How does a protein get a grip on a surface that is part oil and part water-loving backbone? This site, on a zinc ribbon domain-containing protein from Bacteroidaceae, sets helices rich in aromatics and leucines beside loops with polar and charged groups. A binder has to cover the former without stranding the latter. All structures and binding effects described here come from computation, and none has been measured.

The target: MDIDNEKKYCQSCGMPLDIEGISEYGTNSDGTLNQEFCSCCLNSGKYLFDFSMEYLIYLWGLFPDSYNQIAGTNYKSEELRNVLSDRLPNLKRWKQKIRH

The starting nanobody: QVQLQESGGGLVQAGGSLRLSCAASGRTLNLLAVGWFRQAPGKEREFVATIILFSGFTYYTDSVKGRFTISRDNAKNTVYLQMNSLKPDDTAVYYCAALDVEDSPSLGLEDFDYWGQGTQVTVSS

The two are predicted to dock like this:
């Protein structure tokens, strides 16, 4: 069993993963589970939306209660946007892979 | 640029169940939400349920909570409304609607961009 206390986040939307009984994972192109993404973001290896990272952060700020219910937090809109502005650029979907 | 097609309506006895389907096609990657609305004769169209696609969160009008469930099948670009414990007061034309992310997000009727043709649900006593 993994005893790492580090939180895991969907590598697209930034929602916390590994919440027992709640987390739904995305799927790879071969139909197997992808535990790095939630099912709202990834299906059969394809992203389910093409919003920009900045717009996704804006959208989360419009629906902070949705985030708070899953994550067990109490952010207001601006607070959530600030948290995600720090988190999302480091996620696989948004991180530049070019380190040339 | 999004087309919505409802199906699954019909006649059912009180206490029965129906599942409505809303198949979406076209530019679906920009959709923020899909919802169900209904309109009974002589009444204004009312909100029933919506799912926020990027988060998976669902919202319901009070009169259907515990009886109706909105869900999605990402493989088919389809949103469902499972309607259980139906009552005669649920009789209406049910509309699927979709909200484009580029508009002002809202769950109200005037804010949804795309609408299906509607499917009749009739609940007999």
């Amino acid at each position: 069993m993994d005893i790492d206390n580090e939180k895991k986040y969907c590598q697209s939307c930034g929602m916390p993963l590994d919440i027992e009984g709640i987390s739904e994972y995305g799927t790879n192109s071969d139909g197997t589970l992808n535990q790095e993404f939630c099912s709202c973001c990834l299906n059969s290896g394809k992203y389910l939306f093409d919003f920009s990272m900045e717009y996704l952060i804006y959208l989360w700020g419009l629906f902070p209660d949705s985030y708070n219910q899953i994550a067990g937090t109490n952010y207001k809109s601006e607070e959530l946007r600030n948290v995600l502005s720090d988190r999302l650029p480091n996620l696989k979907r948004w991180k530049q892979k070019i380190r040339h | 640029q999004v087309q919505l097609q409802e199906s699954g309506g019909g006649l059912v006895q009180a206490g029965g169940s129906l599942r409505l389907s809303c198949a979406a096609s076209g530019r679906t990657l920009n959709l923020l939400a899909v919802g169900w609305f209904r309109q009974a004769p002589g009444k204004e169209r009312e909100f029933v349920a919506t799912i926020i696609l990027f988060s998976g969160f669902t919202y319901y009008t009070d009169s259907v909570k515990g009886r109706f469930t909105i869900s999605r099948d990402n493989a088919k670009n389809t949103v469902y409304l499972q309607m259980n414990s139906l009552k005669p007061d649920d009789t209406a034309v049910y509309y699927c609607a979709a909200l484009d992310v580029e508009d002002s997000p809202s769950l109200g009727l005037e804010d949804f961009d795309y609408w299906g043709q509607g499917t009749q649900v009739t609940v007999s006593s």

Numbering runs sequentially along each chain, without an antibody scheme. Each step changes the parent, the best design so far, and is judged against it.

What does F54W do in CDR2? It is predicted to destabilize the complex. The binder's Phe54 nestles among the target's Phe49, Leu56, Leu59, Trp60 and Phe63. Tryptophan reaches Phe51 but loses Phe63, so the larger ring may sit less well in this parent.

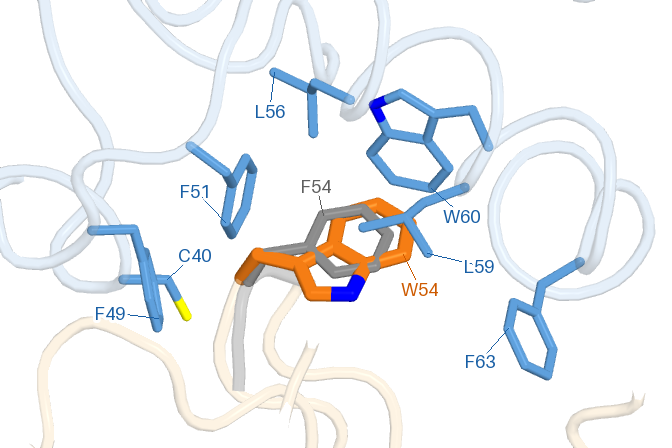
F54W near target Phe49, Trp60 and Phe63, with the old side chain gray, the new one orange and the target blue. Dashes in these pictures mark polar contacts in a single prediction; only those that persist from model to model count as bonds in the text.

How does N30R/I52L fare? The pair is predicted to be advantageous and becomes the parent. Arg30 in CDR1 only grazes the target's Asp50 and Phe51, as asparagine did, and Leu52 in CDR2 inherits isoleucine's contact with target Phe63. The binder's Phe57 loses target Ile70. These contacts don't explain the gain.

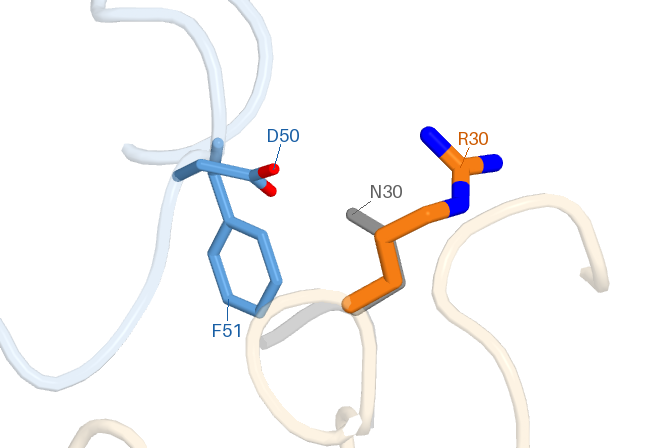
N30R beside target Asp50 and Phe51.

What about L31N/Y59W, spanning CDR1 and CDR2? It is expected to hurt badly. The binder's Leu31 and Tyr59 only brush target Phe51 and Phe63, respectively, yet the variant cannot be placed reliably, and neither change can be singled out.

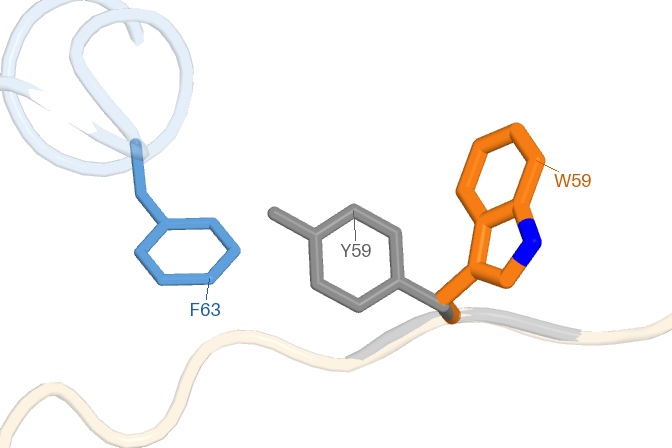
Y59W near target Phe63, with the variant laid onto the earlier pose.

What happens with S55W in CDR2? It is predicted to be severely damaging. The little serine rests against the target's Trp60, and with tryptophan no dependable binding position emerges. There is probably too little room.

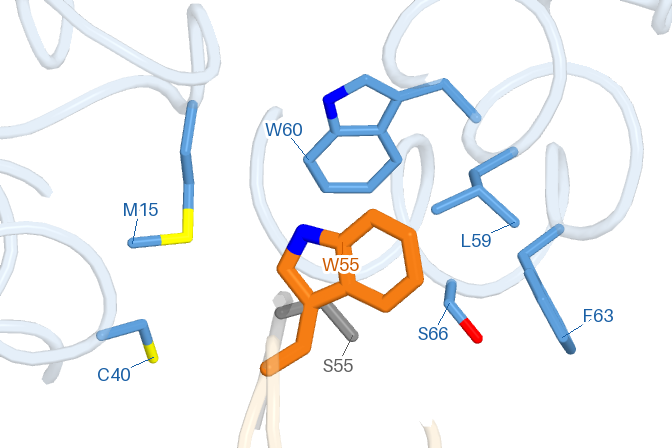
S55W among target Cys40, Trp60, Phe63 and Ser66.

Does R30N/V101A make a difference? It is predicted to be tolerated, with no real gain, so the parent stays. Asn30 skims the same target residues as arginine. In CDR3, Ala101 keeps valine's contacts with target Phe51 and Tyr55 and adds a backbone hydrogen bond to the latter, suggesting that a small side chain suffices.

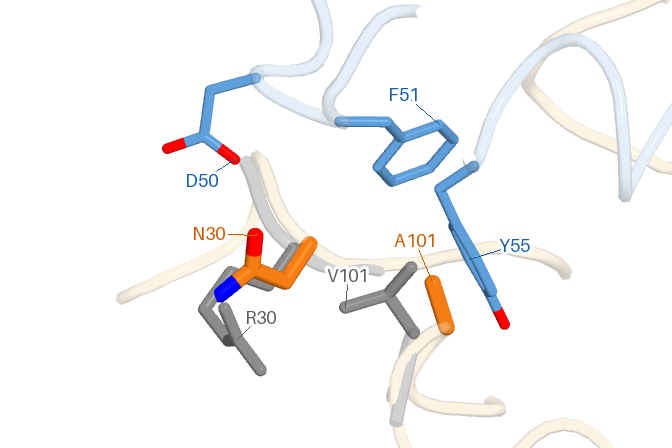
V101A and R30N with target Asp50, Phe51 and Tyr55.

Where does L53N in CDR2 lead? It is expected to hurt. Leucine hardly meets the target's Cys40, whereas asparagine hydrogen-bonds to the backbone of target Leu48, and the binder's Pro105 gains target Tyr55 and Tyr58. Added contacts don't explain a loss, though taking an amide out of water may cost more than its bond repays.

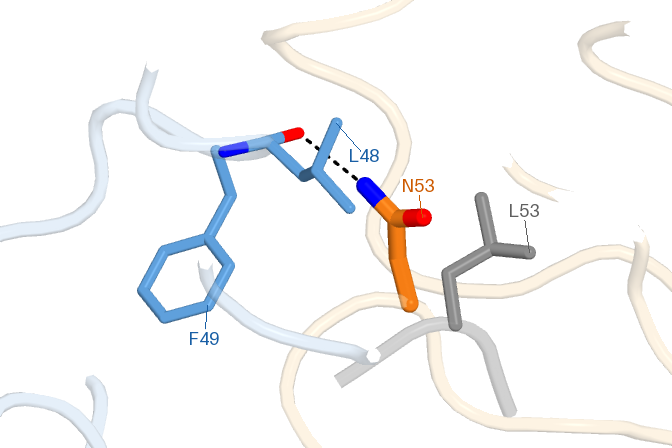
L53N beside target Leu48 and Phe49.

How does S55L compare? It is predicted to destabilize the complex sharply. Serine's fit against target Trp60 again gives way to an uncertain binding position. Leucine and tryptophan are both larger and less polar, so this spot seems to need smallness, the hydroxyl, or both.

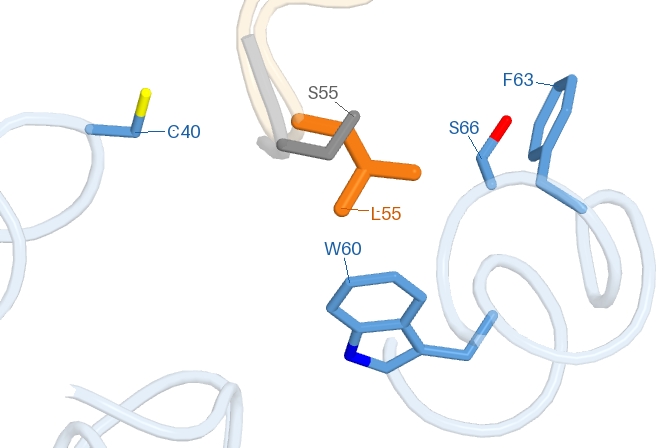
S55L among target Cys40, Trp60, Phe63 and Ser66.

What comes of L29Y/R30L in CDR1? The prediction is that it is damaging. Leu29 lies along the target's Leu48, Phe49 and Asp50, pairing backbone to backbone with Asp50. Tyr29 gives all this up for a faint touch on Phe51, and Leu30 finds no lasting partner. Losing that grip is the likely cost.

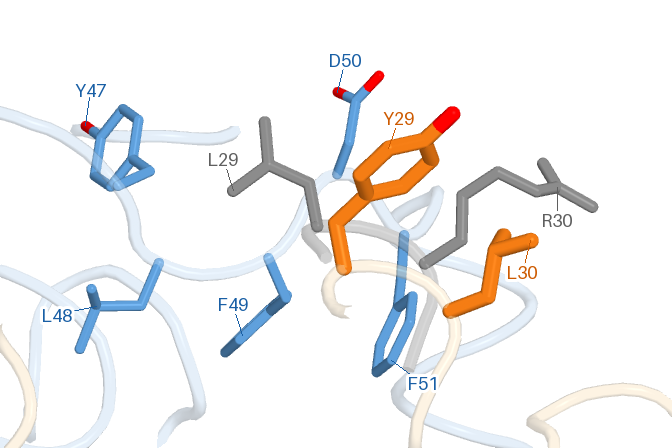
L29Y and R30L along the target stretch from Tyr47 to Phe51.

And L29R? This change is predicted to stabilize the complex and is carried forward. Arginine keeps leucine's contacts and backbone pairing and adds a hydrogen bond to the backbone of target Tyr47. The binder's Arg30 also gains a salt bridge with target Asp50. A long hydrocarbon stem with a polar tip apparently suits this loop, despite the like charge of target Arg93 nearby.

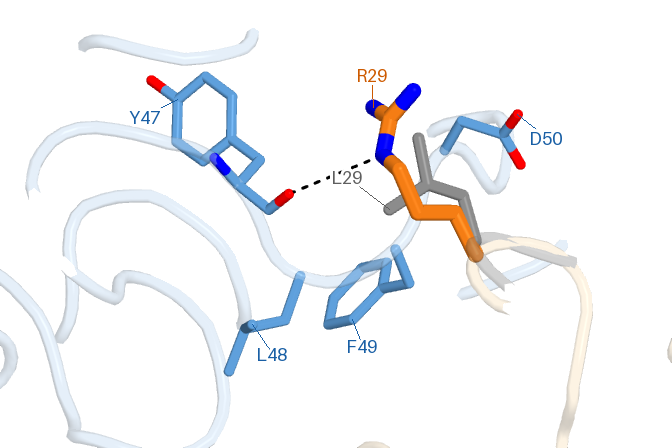
L29R with target Tyr47, Leu48, Phe49 and Asp50.

What does E102T bring to CDR3? It is expected to help, and it joins the parent. Glutamate has no consistent target contact, while Thr102 hydrogen-bonds through its backbone to target Tyr55. Since the bond comes from the main chain, threonine may work by shaping the loop.

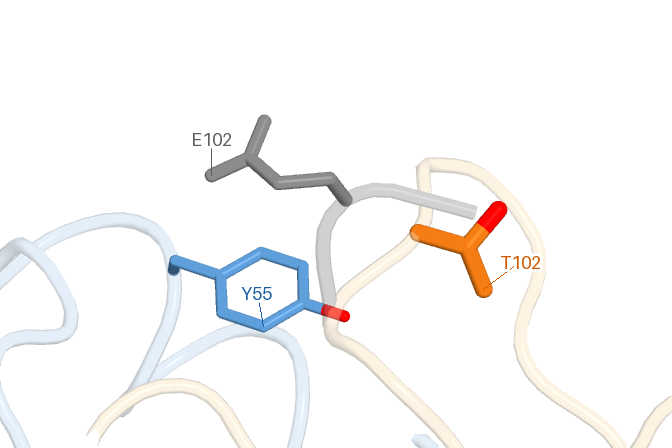
E102T beside target Tyr55.

How does R30F/V101Y turn out? It is predicted to be highly damaging. Phe30 still touches target Asp50 but cannot form a salt bridge, which passes to the binder's Arg29 as it leaves target Leu48. Tyr101 keeps valine's partners and gains a backbone bond to target Tyr55, while Thr102 loses its own, and Phe57 leaves target Asp65. Either ring could be responsible.

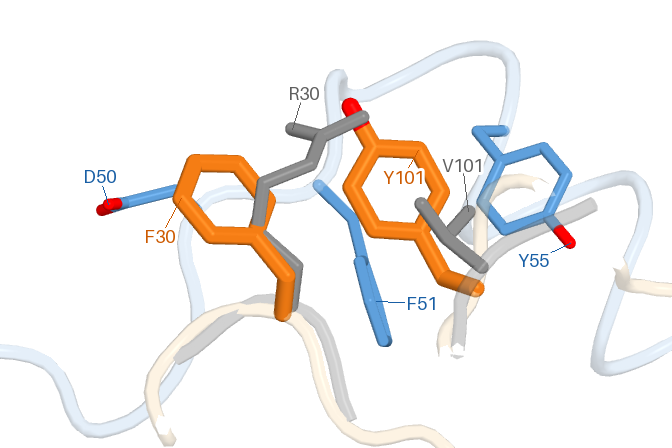
V101Y and R30F with target Asp50, Phe51 and Tyr55.

What follows from R29M/P105F? A large destabilization is predicted. Met29 stays against the target loop but loses the backbone pairing with Asp50. In CDR3, Phe105 adds target Tyr55 and Leu59 to proline's Tyr58 and Leu62, yet the backbone bonds from binder Thr102 to Tyr55 and binder Asp103 to Tyr58 vanish, as does Phe57's contact with Asp65. Extra greasy surface seems a poor trade for those bonds.

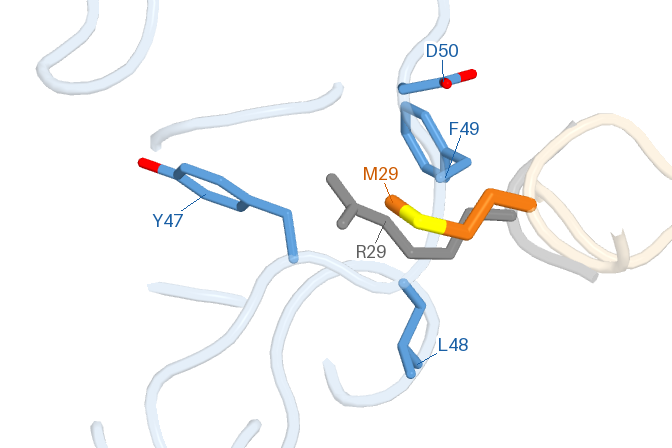
R29M with target Tyr47, Leu48, Phe49 and Asp50.

What is the effect of L107A in CDR3? It is expected to hurt greatly. Leucine leans on target Phe63, which alanine no longer reaches. The binder's Leu109 moves in, but the Thr102 and Asp103 backbone bonds and Phe57's contact with target Asp65 are lost. Leu107 probably holds the whole loop in position.

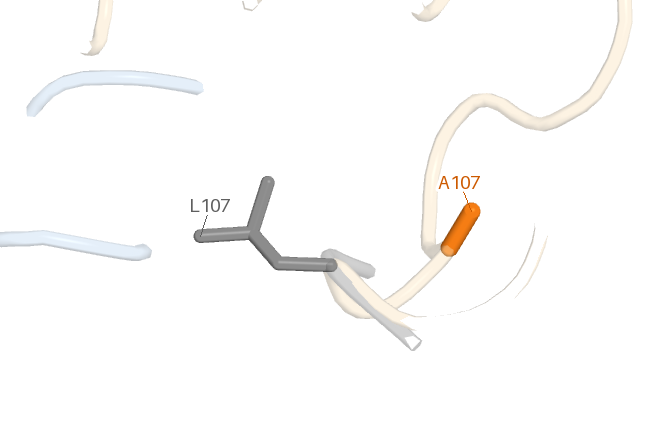
L107A, with the old binder laid onto the new pose and no target residue close enough to draw.

How about R30I? It is predicted to be damaging. Isoleucine trades the salt bridge with target Asp50 for a glancing contact with Phe51, and the binder's Arg29 slips off target Leu48. Arginine's charge seems to matter in this parent, which has a salt bridge to lose.

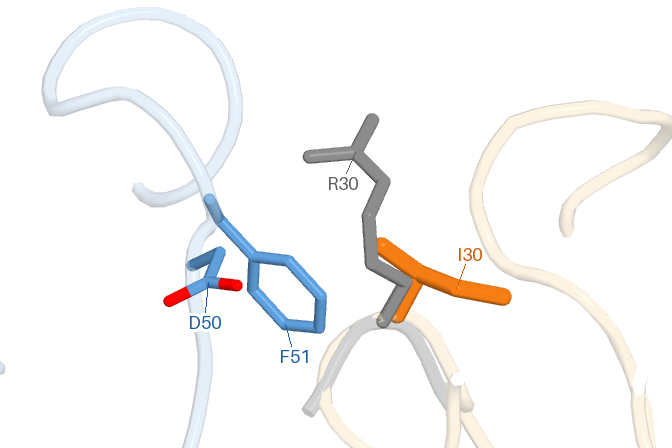
R30I beside target Asp50 and Phe51.

What does F54W/G56A do in CDR2? Together they are predicted to stabilize the complex, giving a new parent. Trp54 now keeps all of phenylalanine's partners, including target Phe63, and Ala56 merely skirts target Cys40, as glycine did. Alanine may stiffen the loop around the larger ring, but the parent has also changed since F54W was tried alone, so credit is uncertain.

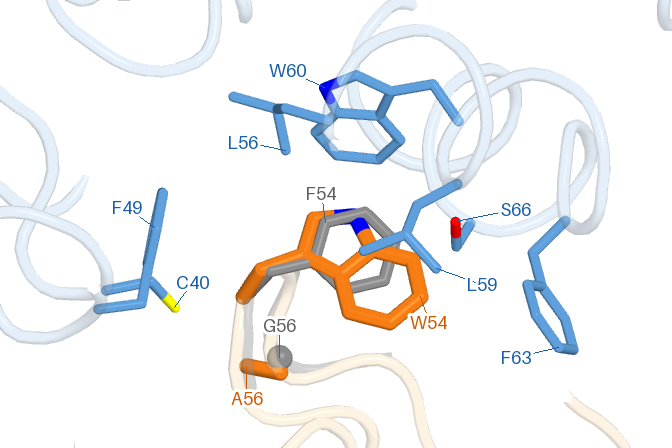
F54W and G56A with target Cys40, Phe49, Trp60 and Phe63.

Where does A56F/P105M leave things? The complex is predicted to be far less stable. Phe56 presses on target Cys40, and Met105 swaps proline's contact with target Leu62 for Tyr55 and Tyr58. Other hydrophobic contacts appear, but the binder's Asp103 loses its bond to Tyr58, Arg29 leaves Leu48, and Phe57 leaves Asp65. The added bulk may shift the binder.

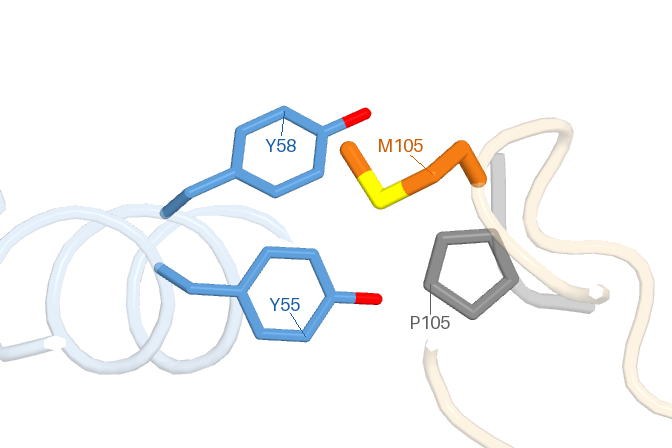
P105M near target Tyr55 and Tyr58, with the old binder laid onto the new pose.

What of F57I/L107F? It is expected to hurt. In CDR2, Phe57 spans the target's Asp65, Ser66 and Gln69, while isoleucine keeps only Ser66 and picks up Ile70. Phe107 meets target Phe63 as leucine did. The flat ring at 57 may cover this helix better, though the changes are not separated.

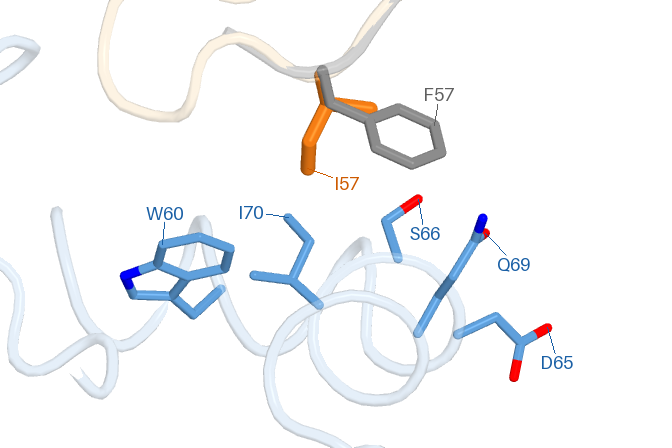
F57I with target Asp65, Ser66, Gln69 and Ile70.

The best design overall carries L29R/N30R/I52L/F54W/G56A/E102T. It has a confidently modelled interface and is predicted to form a much more stable complex than the starting nanobody.

Its sequence: QVQLQESGGGLVQAGGSLRLSCAASGRTRRLLAVGWFRQAPGKEREFVATILLWSAFTYYTDSVKGRFTISRDNAKNTVYLQMNSLKPDDTAVYYCAALDVTDSPSLGLEDFDYWGQGTQVTVSS

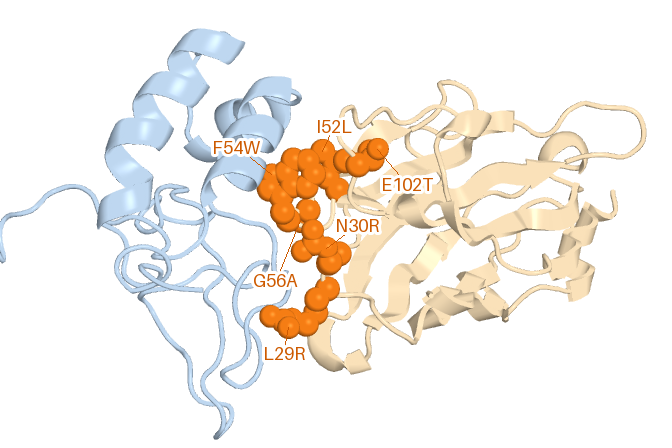
The whole final complex, target pale blue and binder pale orange, with side chains that differ from the start as orange spheres.

So what does this target want? For its hydrophobic core, the predictions favor an aromatic at binder position 54, with tryptophan advantageous only alongside Ala56, and leucines at 52 and 107 against target Phe63. Beside the target loop they favor arginines: one at 29 that lies along Leu48 to Asp50 and bonds to the backbone, and one at 30 for the salt bridge with Asp50. Along the helices, they favor Phe57 over target Ser66, Pro105 on target Leu62, and a CDR3 whose Thr102 and Asp103 backbones bond to target Tyr55 and Tyr58.

The predictions argue against bulky replacements for Ser55, asparagine at 53 and trimming Leu107. Large side chains at 56, 101 and 105 are also suspect, though tested only in pairs. Added hydrophobic contact is not favored when it comes at the expense of backbone hydrogen bonds.